The target is a DUF1488 domain-containing protein from unclassified Variovorax.

Target sequence: MTSDAIYCFDRASVLFSIYPDGLTGRRVIAEISEDALRDLFGATGGGDSLVQACREHFGVIEQTALHHHRRDPTRPVALVTDDFSVSAVVSEA

Starting minibinder sequence: NSLEEEAEILIKELEEILKDIRELVEENPGDELLEILYENGQKVLKLVEKKAKKGEVSEEDIDQIKSNINQSIYIKRMYESQKQ

Backbone model:
């Protein structure tokens, strides 16, 4: 079991869990916009494609979400295209 | 018309899996991911049912309900495996 990603159409986002304190620690629900998945991670269709893109690229998505959470644990993690570095984009090319 | 026929099949499939998701919600009180999954599934179900009655089902609607079924099955299996 690696990822619990789900597409939520009325948020236009894929939701997933991160574990800032390790897998036995607390769970934080984060989201990534469908636009980010299409712009950066190769999503080409509806919810199945969006979830698959999130799963296939979960390493960079998870680390970005963890970074945001650790910088400000009091704010929800909602990733958009601008939240990703140029190096993440290059590694997908 | 074949989109409405396909939608009718998928509506029944979504209804069945959502019963299972509802049970998971009840077994895991406070699990925000399961609650969102269930609520999103009910919204998709109502949307596609409404469009099917009007004869307005699109390919996007079919893709959306299929996606919801697929992710619901995946999440159910994941939670059931964690109980062991």
């Amino acid at each position: 079991m690696t990822s619990d990603a789900i597409y939520c159409f009325d948020r236009a986002s894929v939701l997933f869990s991160i574990y800032p304190d390790g897998l036995t620690g607390r769970r934080v629900i984060a989201e990534i916009s469908e636009d980010a998945l299409r712009d950066l991670f190769g999503a080409t269709g509806g919810g199945d494609s969006l979830v698959q893109a999130c799963r296939e690229h979960f390493g960079v998505i998870e680390q970005t979400a963890l970074h945001h959470h650790r910088r400000d644990p009091t704010r929800p993690v909602a990733l958009v295209t601008d939240d990703f570095s140029v190096s993440a984009v290059v590694s997908e090319a | 018309n074949s989109l409405e026929e396909e939608a009718e099949i998928l509506i029944k499939e979504l209804e069945e899996i959502l019963k299972d998701i509802r049970e998971l919600v009840e077994e895991n009180p406070g699990d925000e991911l399961l609650e969102i999954l269930y609520e999103n599934g009910q919204k998709v179900l109502k949307l596609v049912e409404k469009k099917a009655k009007k004869g307005e089902v699109s390919e996007e609607d079919i893709d959306q309900i299929k996606s919801n079924i697929n992710q619901s099955i995946y999440i159910k299996r994941m939670y059931e495996s964690q109980k062991q």

All structures and outcomes described here are model predictions, not experimental measurements.

What happens when the binder's Glu32 goes to Asp and Met78 to Glu? The pair is predicted to diminish binding relative to the starting design, our first reference. In helix 2, the shorter Asp32 leaves target Ile29 and only grazes Arg27. In helix 3, Glu78 gives up methionine's contact with target Asp4, perhaps because like charges repel.

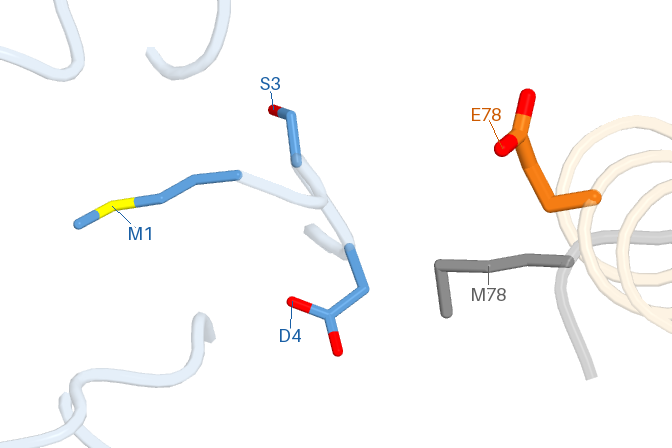
Binder Met78 to Glu, with the old side chain gray, the new one orange, and target Met1, Ser3 and Asp4 blue. Here and below, any dashes link polar atoms that lie close in one sampled model; the text follows the consensus of the predictions, so the two can differ.

How do Ser67 to Pro and Tyr74 to Leu fare in helix 3? They are expected to hurt. Proline stays against target Gly47 but cannot donate serine's hydrogen bonds to Asp48, and it may strain the helix. Leu74 loses tyrosine's bond to the target's Ser3 backbone and scarcely reaches Arg55.

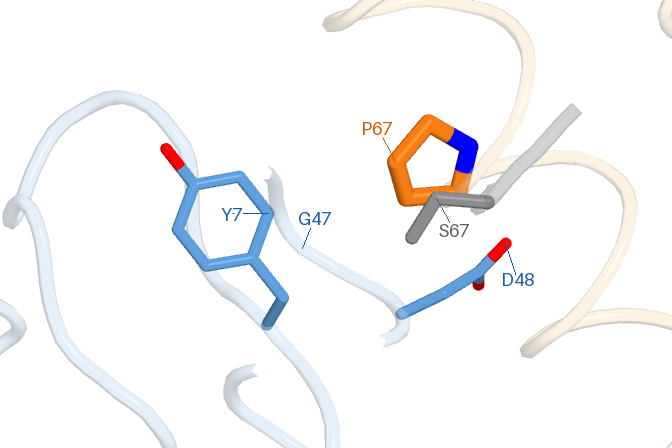
Binder Ser67 to Pro beside target Tyr7, Gly47 and Asp48.

What about combining Asn40 to Met, Asn70 to Phe, Gln71 to Asp and Met78 to Leu? This mutant is predicted to be severely damaging. In the reference, binder Asn40 and Gln71 hydrogen-bond to the target backbone, Asn70 bonds to target Asp48, and Met78 rests on target Asp4. Losing polar anchors may matter, but the mutant cannot be placed reliably, so its contacts offer no explanation.

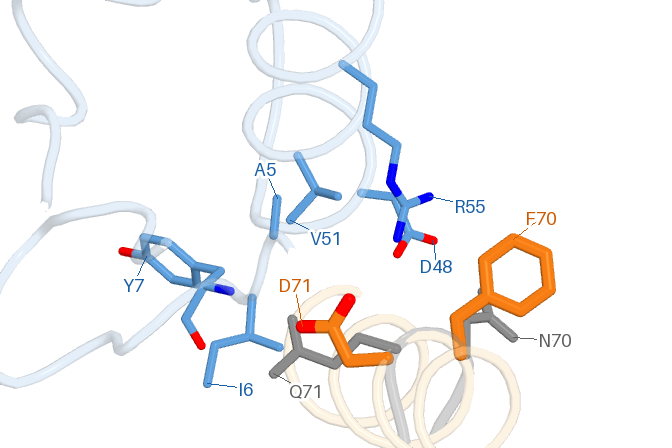
Binder Gln71 to Asp and Asn70 to Phe, overlaid on the reference pose near target Ile6, Tyr7 and Asp48.

What does Ser67 to Tyr do alone? It is predicted to diminish binding sharply. The ring lies against target Tyr7, Gly47 and Asp48, but serine's hydrogen bonds to Asp48 disappear. Extra bulk seems a poor substitute for them.

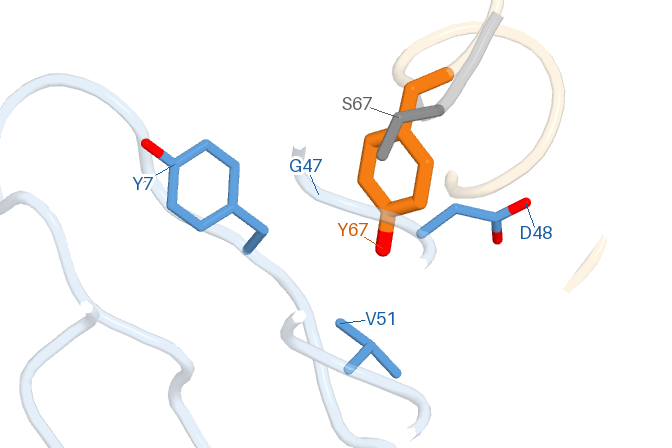
Binder Ser67 to Tyr among target Tyr7, Gly47, Asp48 and Val51.

And Val44 to Ile with Ile75 to Val? The combination is expected to hurt. Binder position 44, in helix 2, still meets target Phe9, but the smaller Val75 in helix 3 leaves target Asp4 and only brushes Ile6, suggesting underfilled space. Binder Asn40 also loses its bond to the target's Phe9 backbone.

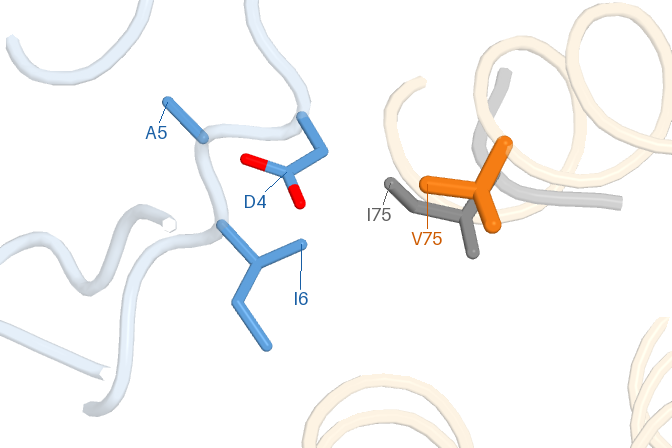
Binder Ile75 to Val near target Asp4, Ala5 and Ile6.

How does Ser67 to Asn compare? This mutation is predicted to be advantageous and joins the reference. Asparagine gives up the bond to target Asp48's backbone but keeps the one to its side chain, and now nestles against Asp48 as well as Gly47. A compact hydrogen-bond donor with slightly more reach apparently suits this acidic site.

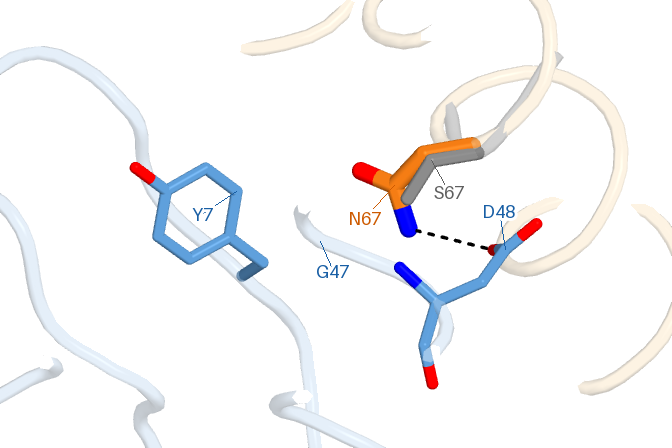
Binder Ser67 to Asn with target Tyr7, Gly47 and Asp48.

What follows from Leu33 to Met and Asn40 to Gln, both in helix 2? Together they are predicted to boost binding, and both carry forward. Flexible Met33 keeps leucine's contacts with target Asp4, Ile6 and Ile29 while adding Leu15 and Arg27. The longer Gln40 bonds to the target backbone at Tyr7 and Phe9, where the reference's Asn40 bonds only at Tyr7. Either mutation could supply the gain.

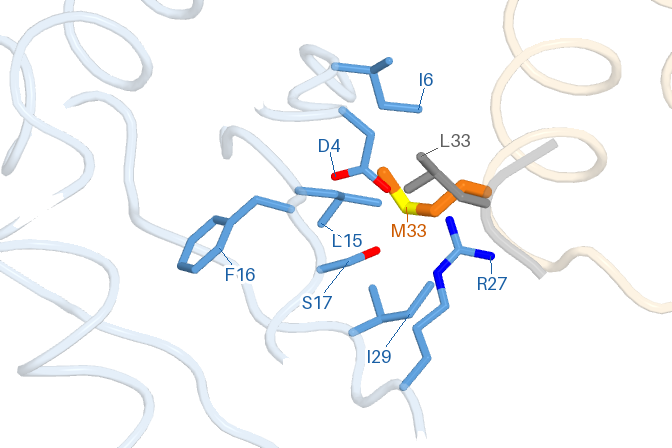
Binder Leu33 to Met amid target Asp4, Ile6, Leu15, Arg27 and Ile29.

What if helix 3 takes Lys66 to His and Gln71 to Glu? The pair is predicted to be damaging. His66 loses lysine's faint contact with target Asp48, while Glu71 still touches target Ile6 and bonds to the Tyr7 backbone. These contacts explain little, though a more negative helix may be unwelcome near the target's aspartates.

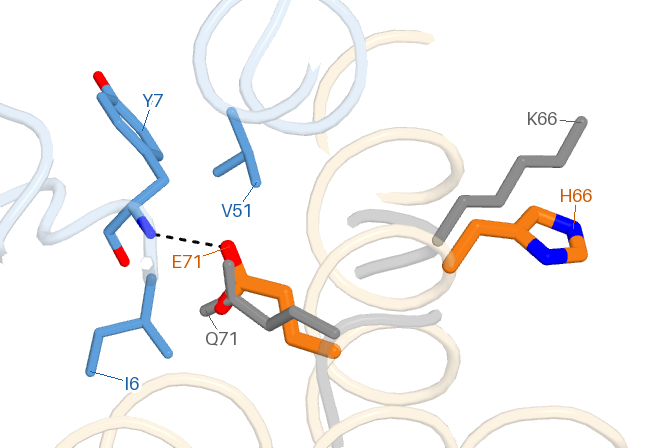
Binder Gln71 to Glu and Lys66 to His with target Ile6, Tyr7 and Val51.

What is the effect of Val44 to Leu? It is predicted to be tolerated, with no clear gain, so the reference keeps valine. Either hydrophobic side chain sits against target Phe9. Nearby, binder Gln40 trades its bond to the target's Tyr7 backbone for one to Asp10.

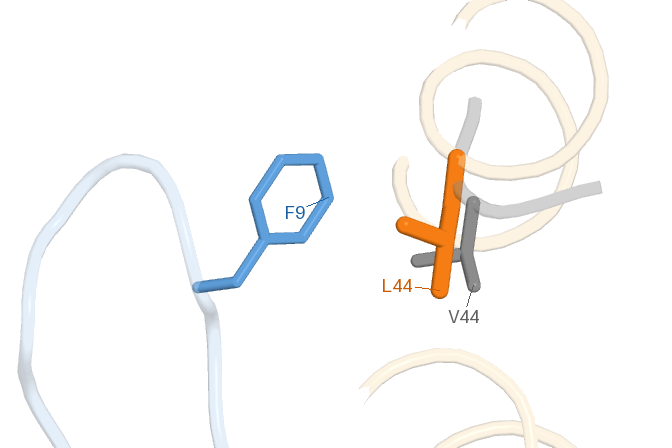
Binder Val44 to Leu beside target Phe9.

How does the binder respond to Met33 to Trp plus Ile75 to Arg? These mutations are expected to hurt badly. Trp33 gains target Ala5 and Phe16 but loses Arg27, and binder Glu32 and Leu37 lose their packing, possibly displaced by the large ring. Arg75 forms a salt bridge with target Asp4, yet abandons Ile6 and brings positive charge close to target Arg27.

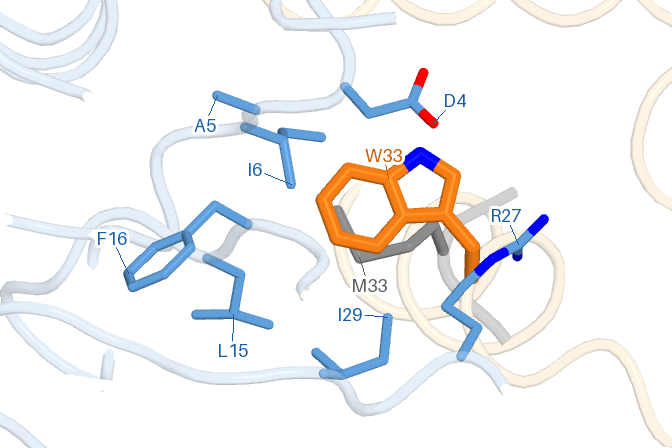
Binder Met33 to Trp among target Ala5, Ile6, Leu15, Phe16 and Ile29.

What of Met33 to Val with Gln71 to Gly? This mutant is predicted to diminish binding greatly. Of methionine's broad patch, Val33 retains only target Ile6 and Arg27. Gly71 loses glutamine's hold on target Ile6 and Tyr7 and may loosen helix 3, where binder Asn67 no longer bonds to target Asp48.

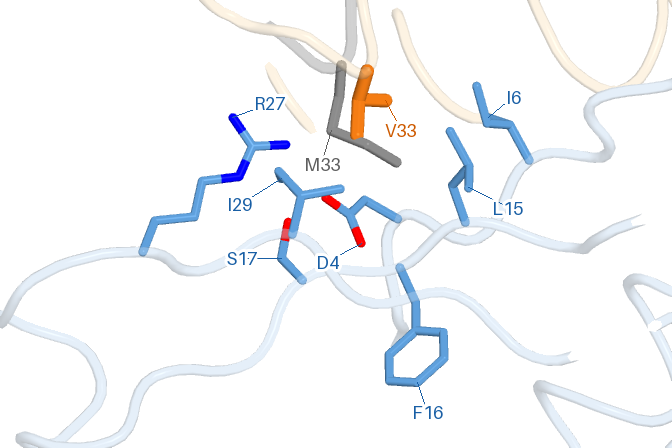
Binder Met33 to Val near target Ile6, Leu15, Arg27 and Ile29.

Where do Met33 to Tyr and Leu47 to Pro lead? They are predicted to be highly damaging. Tyr33 covers much of methionine's patch and adds bonds to the target backbone at Asp4, Ile6 and Leu15, while binder position 47 has no lasting target contact before or after. The contacts do not explain the drop. Proline may disrupt helix 2, although its effect is not isolated.

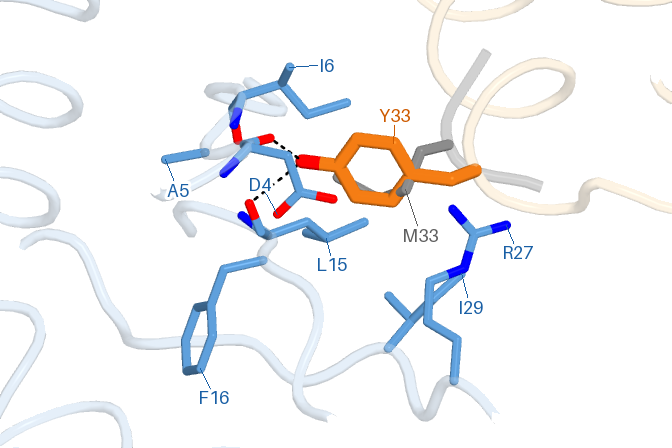
Binder Met33 to Tyr with target Asp4, Ile6, Leu15, Phe16 and Ile29.

What comes of Glu32 to Ala and Tyr74 to Gln? The pair is expected to hurt. Ala32 hardly reaches target Ile29, where glutamate rests, and Gln74 replaces tyrosine's packing against target Thr2 and Arg55 with a hydrogen bond to Arg55. That bond seemingly cannot repay the lost surface.

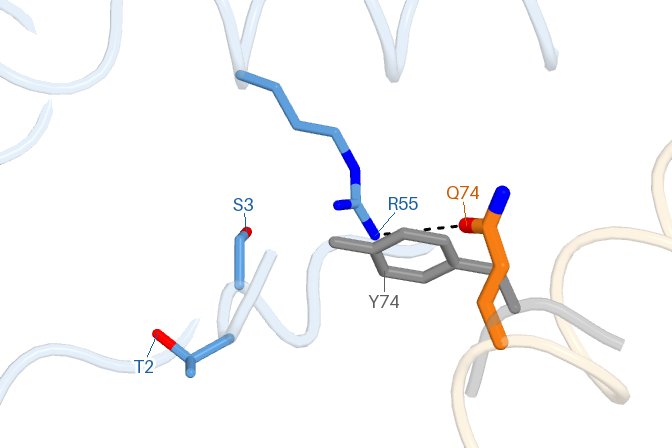
Binder Tyr74 to Gln beside target Thr2, Ser3 and Arg55.

How about Gln64 to Met and Met78 to Val, in helix 3? They are predicted to be tolerated, changing little, and neither is kept. Met64 touches target Phe9 more lightly than glutamine does, and binder position 78 shifts from target Asp4 to Thr2. Neither original contact appears essential.

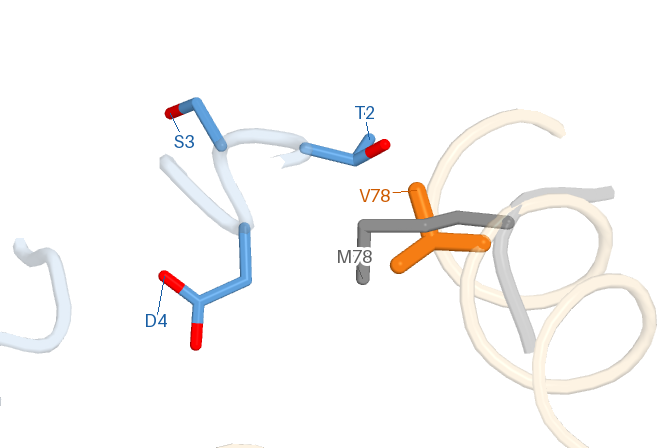
Binder Met78 to Val near target Thr2, Ser3 and Asp4.

What happens with Val44 to Leu, Gln64 to Trp, Gln71 to Thr and Ile75 to Phe together? The set is expected to help, and this mutant becomes the reference. Leu44 and Trp64 put larger hydrophobic groups against target Phe9, as Phe75 does against target Asp4 and Ile6. Thr71 loses the bond to the target's Tyr7 backbone and only skims Ala5 and Ile6, while binder Asp63 and Asn67 gain bonds to the target's Gly47 backbone. Fuller packing may contribute, but no single mutation can take the credit.

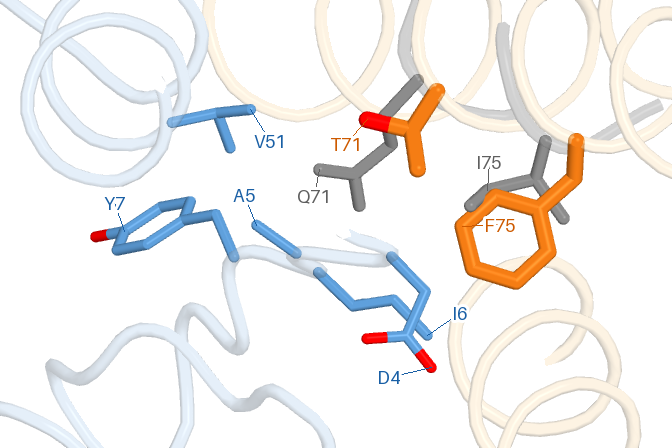
Binder Ile75 to Phe and Gln71 to Thr with target Asp4, Ala5, Ile6 and Tyr7.

And Met33 to Leu alongside Tyr74 to Glu? This pairing is predicted to diminish binding. Leu33 lets go of target Leu15, Phe16 and Arg27. Glu74 swaps aromatic packing against target Arg55 for a salt bridge, and binder Asn67 loses its bond to the target's Gly47 backbone. The new charge pair apparently does not offset these losses.

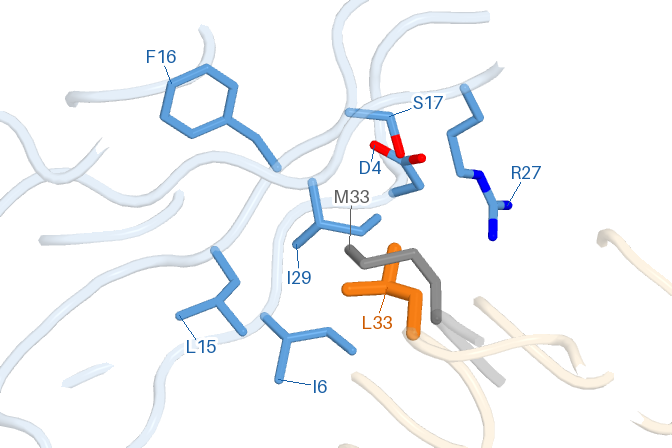
Binder Met33 to Leu amid target Ile6, Leu15, Phe16, Arg27 and Ile29.

The best design overall, predicted to bind far better than the start, carries Leu33 to Met, Asn40 to Gln, Val44 to Leu, Gln64 to Trp, Ser67 to Asn, Gln71 to Thr and Ile75 to Phe.

Its sequence: NSLEEEAEILIKELEEILKDIRELVEENPGDEMLEILYEQGQKLLKLVEKKAKKGEVSEEDIDWIKNNINTSIYFKRMYESQKQ

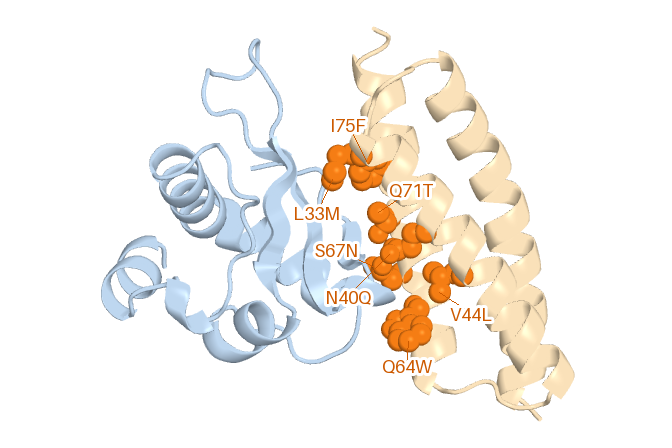
The whole final complex, with the target pale blue, the binder pale orange, and side chains that differ from the start as orange spheres.

For this target, the predictions favor broad hydrophobic cover edged with polar contacts. Flexible methionine at binder position 33 spans target Ile6, Leu15, Phe16 and Ile29, while binder Ile36, Leu37 and a large hydrophobe at 75 also cover Ile6. Binder Leu44, Leu47 and Trp64 surround target Phe9, and an aromatic ring at 74 lies against target Arg55.

Among polar positions, the clearest predicted preference is asparagine at binder 67, a compact donor that joins Asn70 in bonding to target Asp48. Binder Gln40 bonds to the target backbone, and binder Asp31 and Lys43 form salt bridges with target Arg27 and Asp10, respectively.

The predictions disfavor bulky tyrosine at binder 67. With less certainty, since these mutations come in combinations, they also argue against proline or glycine within the helices, valine or aromatic rings at 33, shorter side chains at 32, a small or positive residue at 75, and giving up the ring at 74.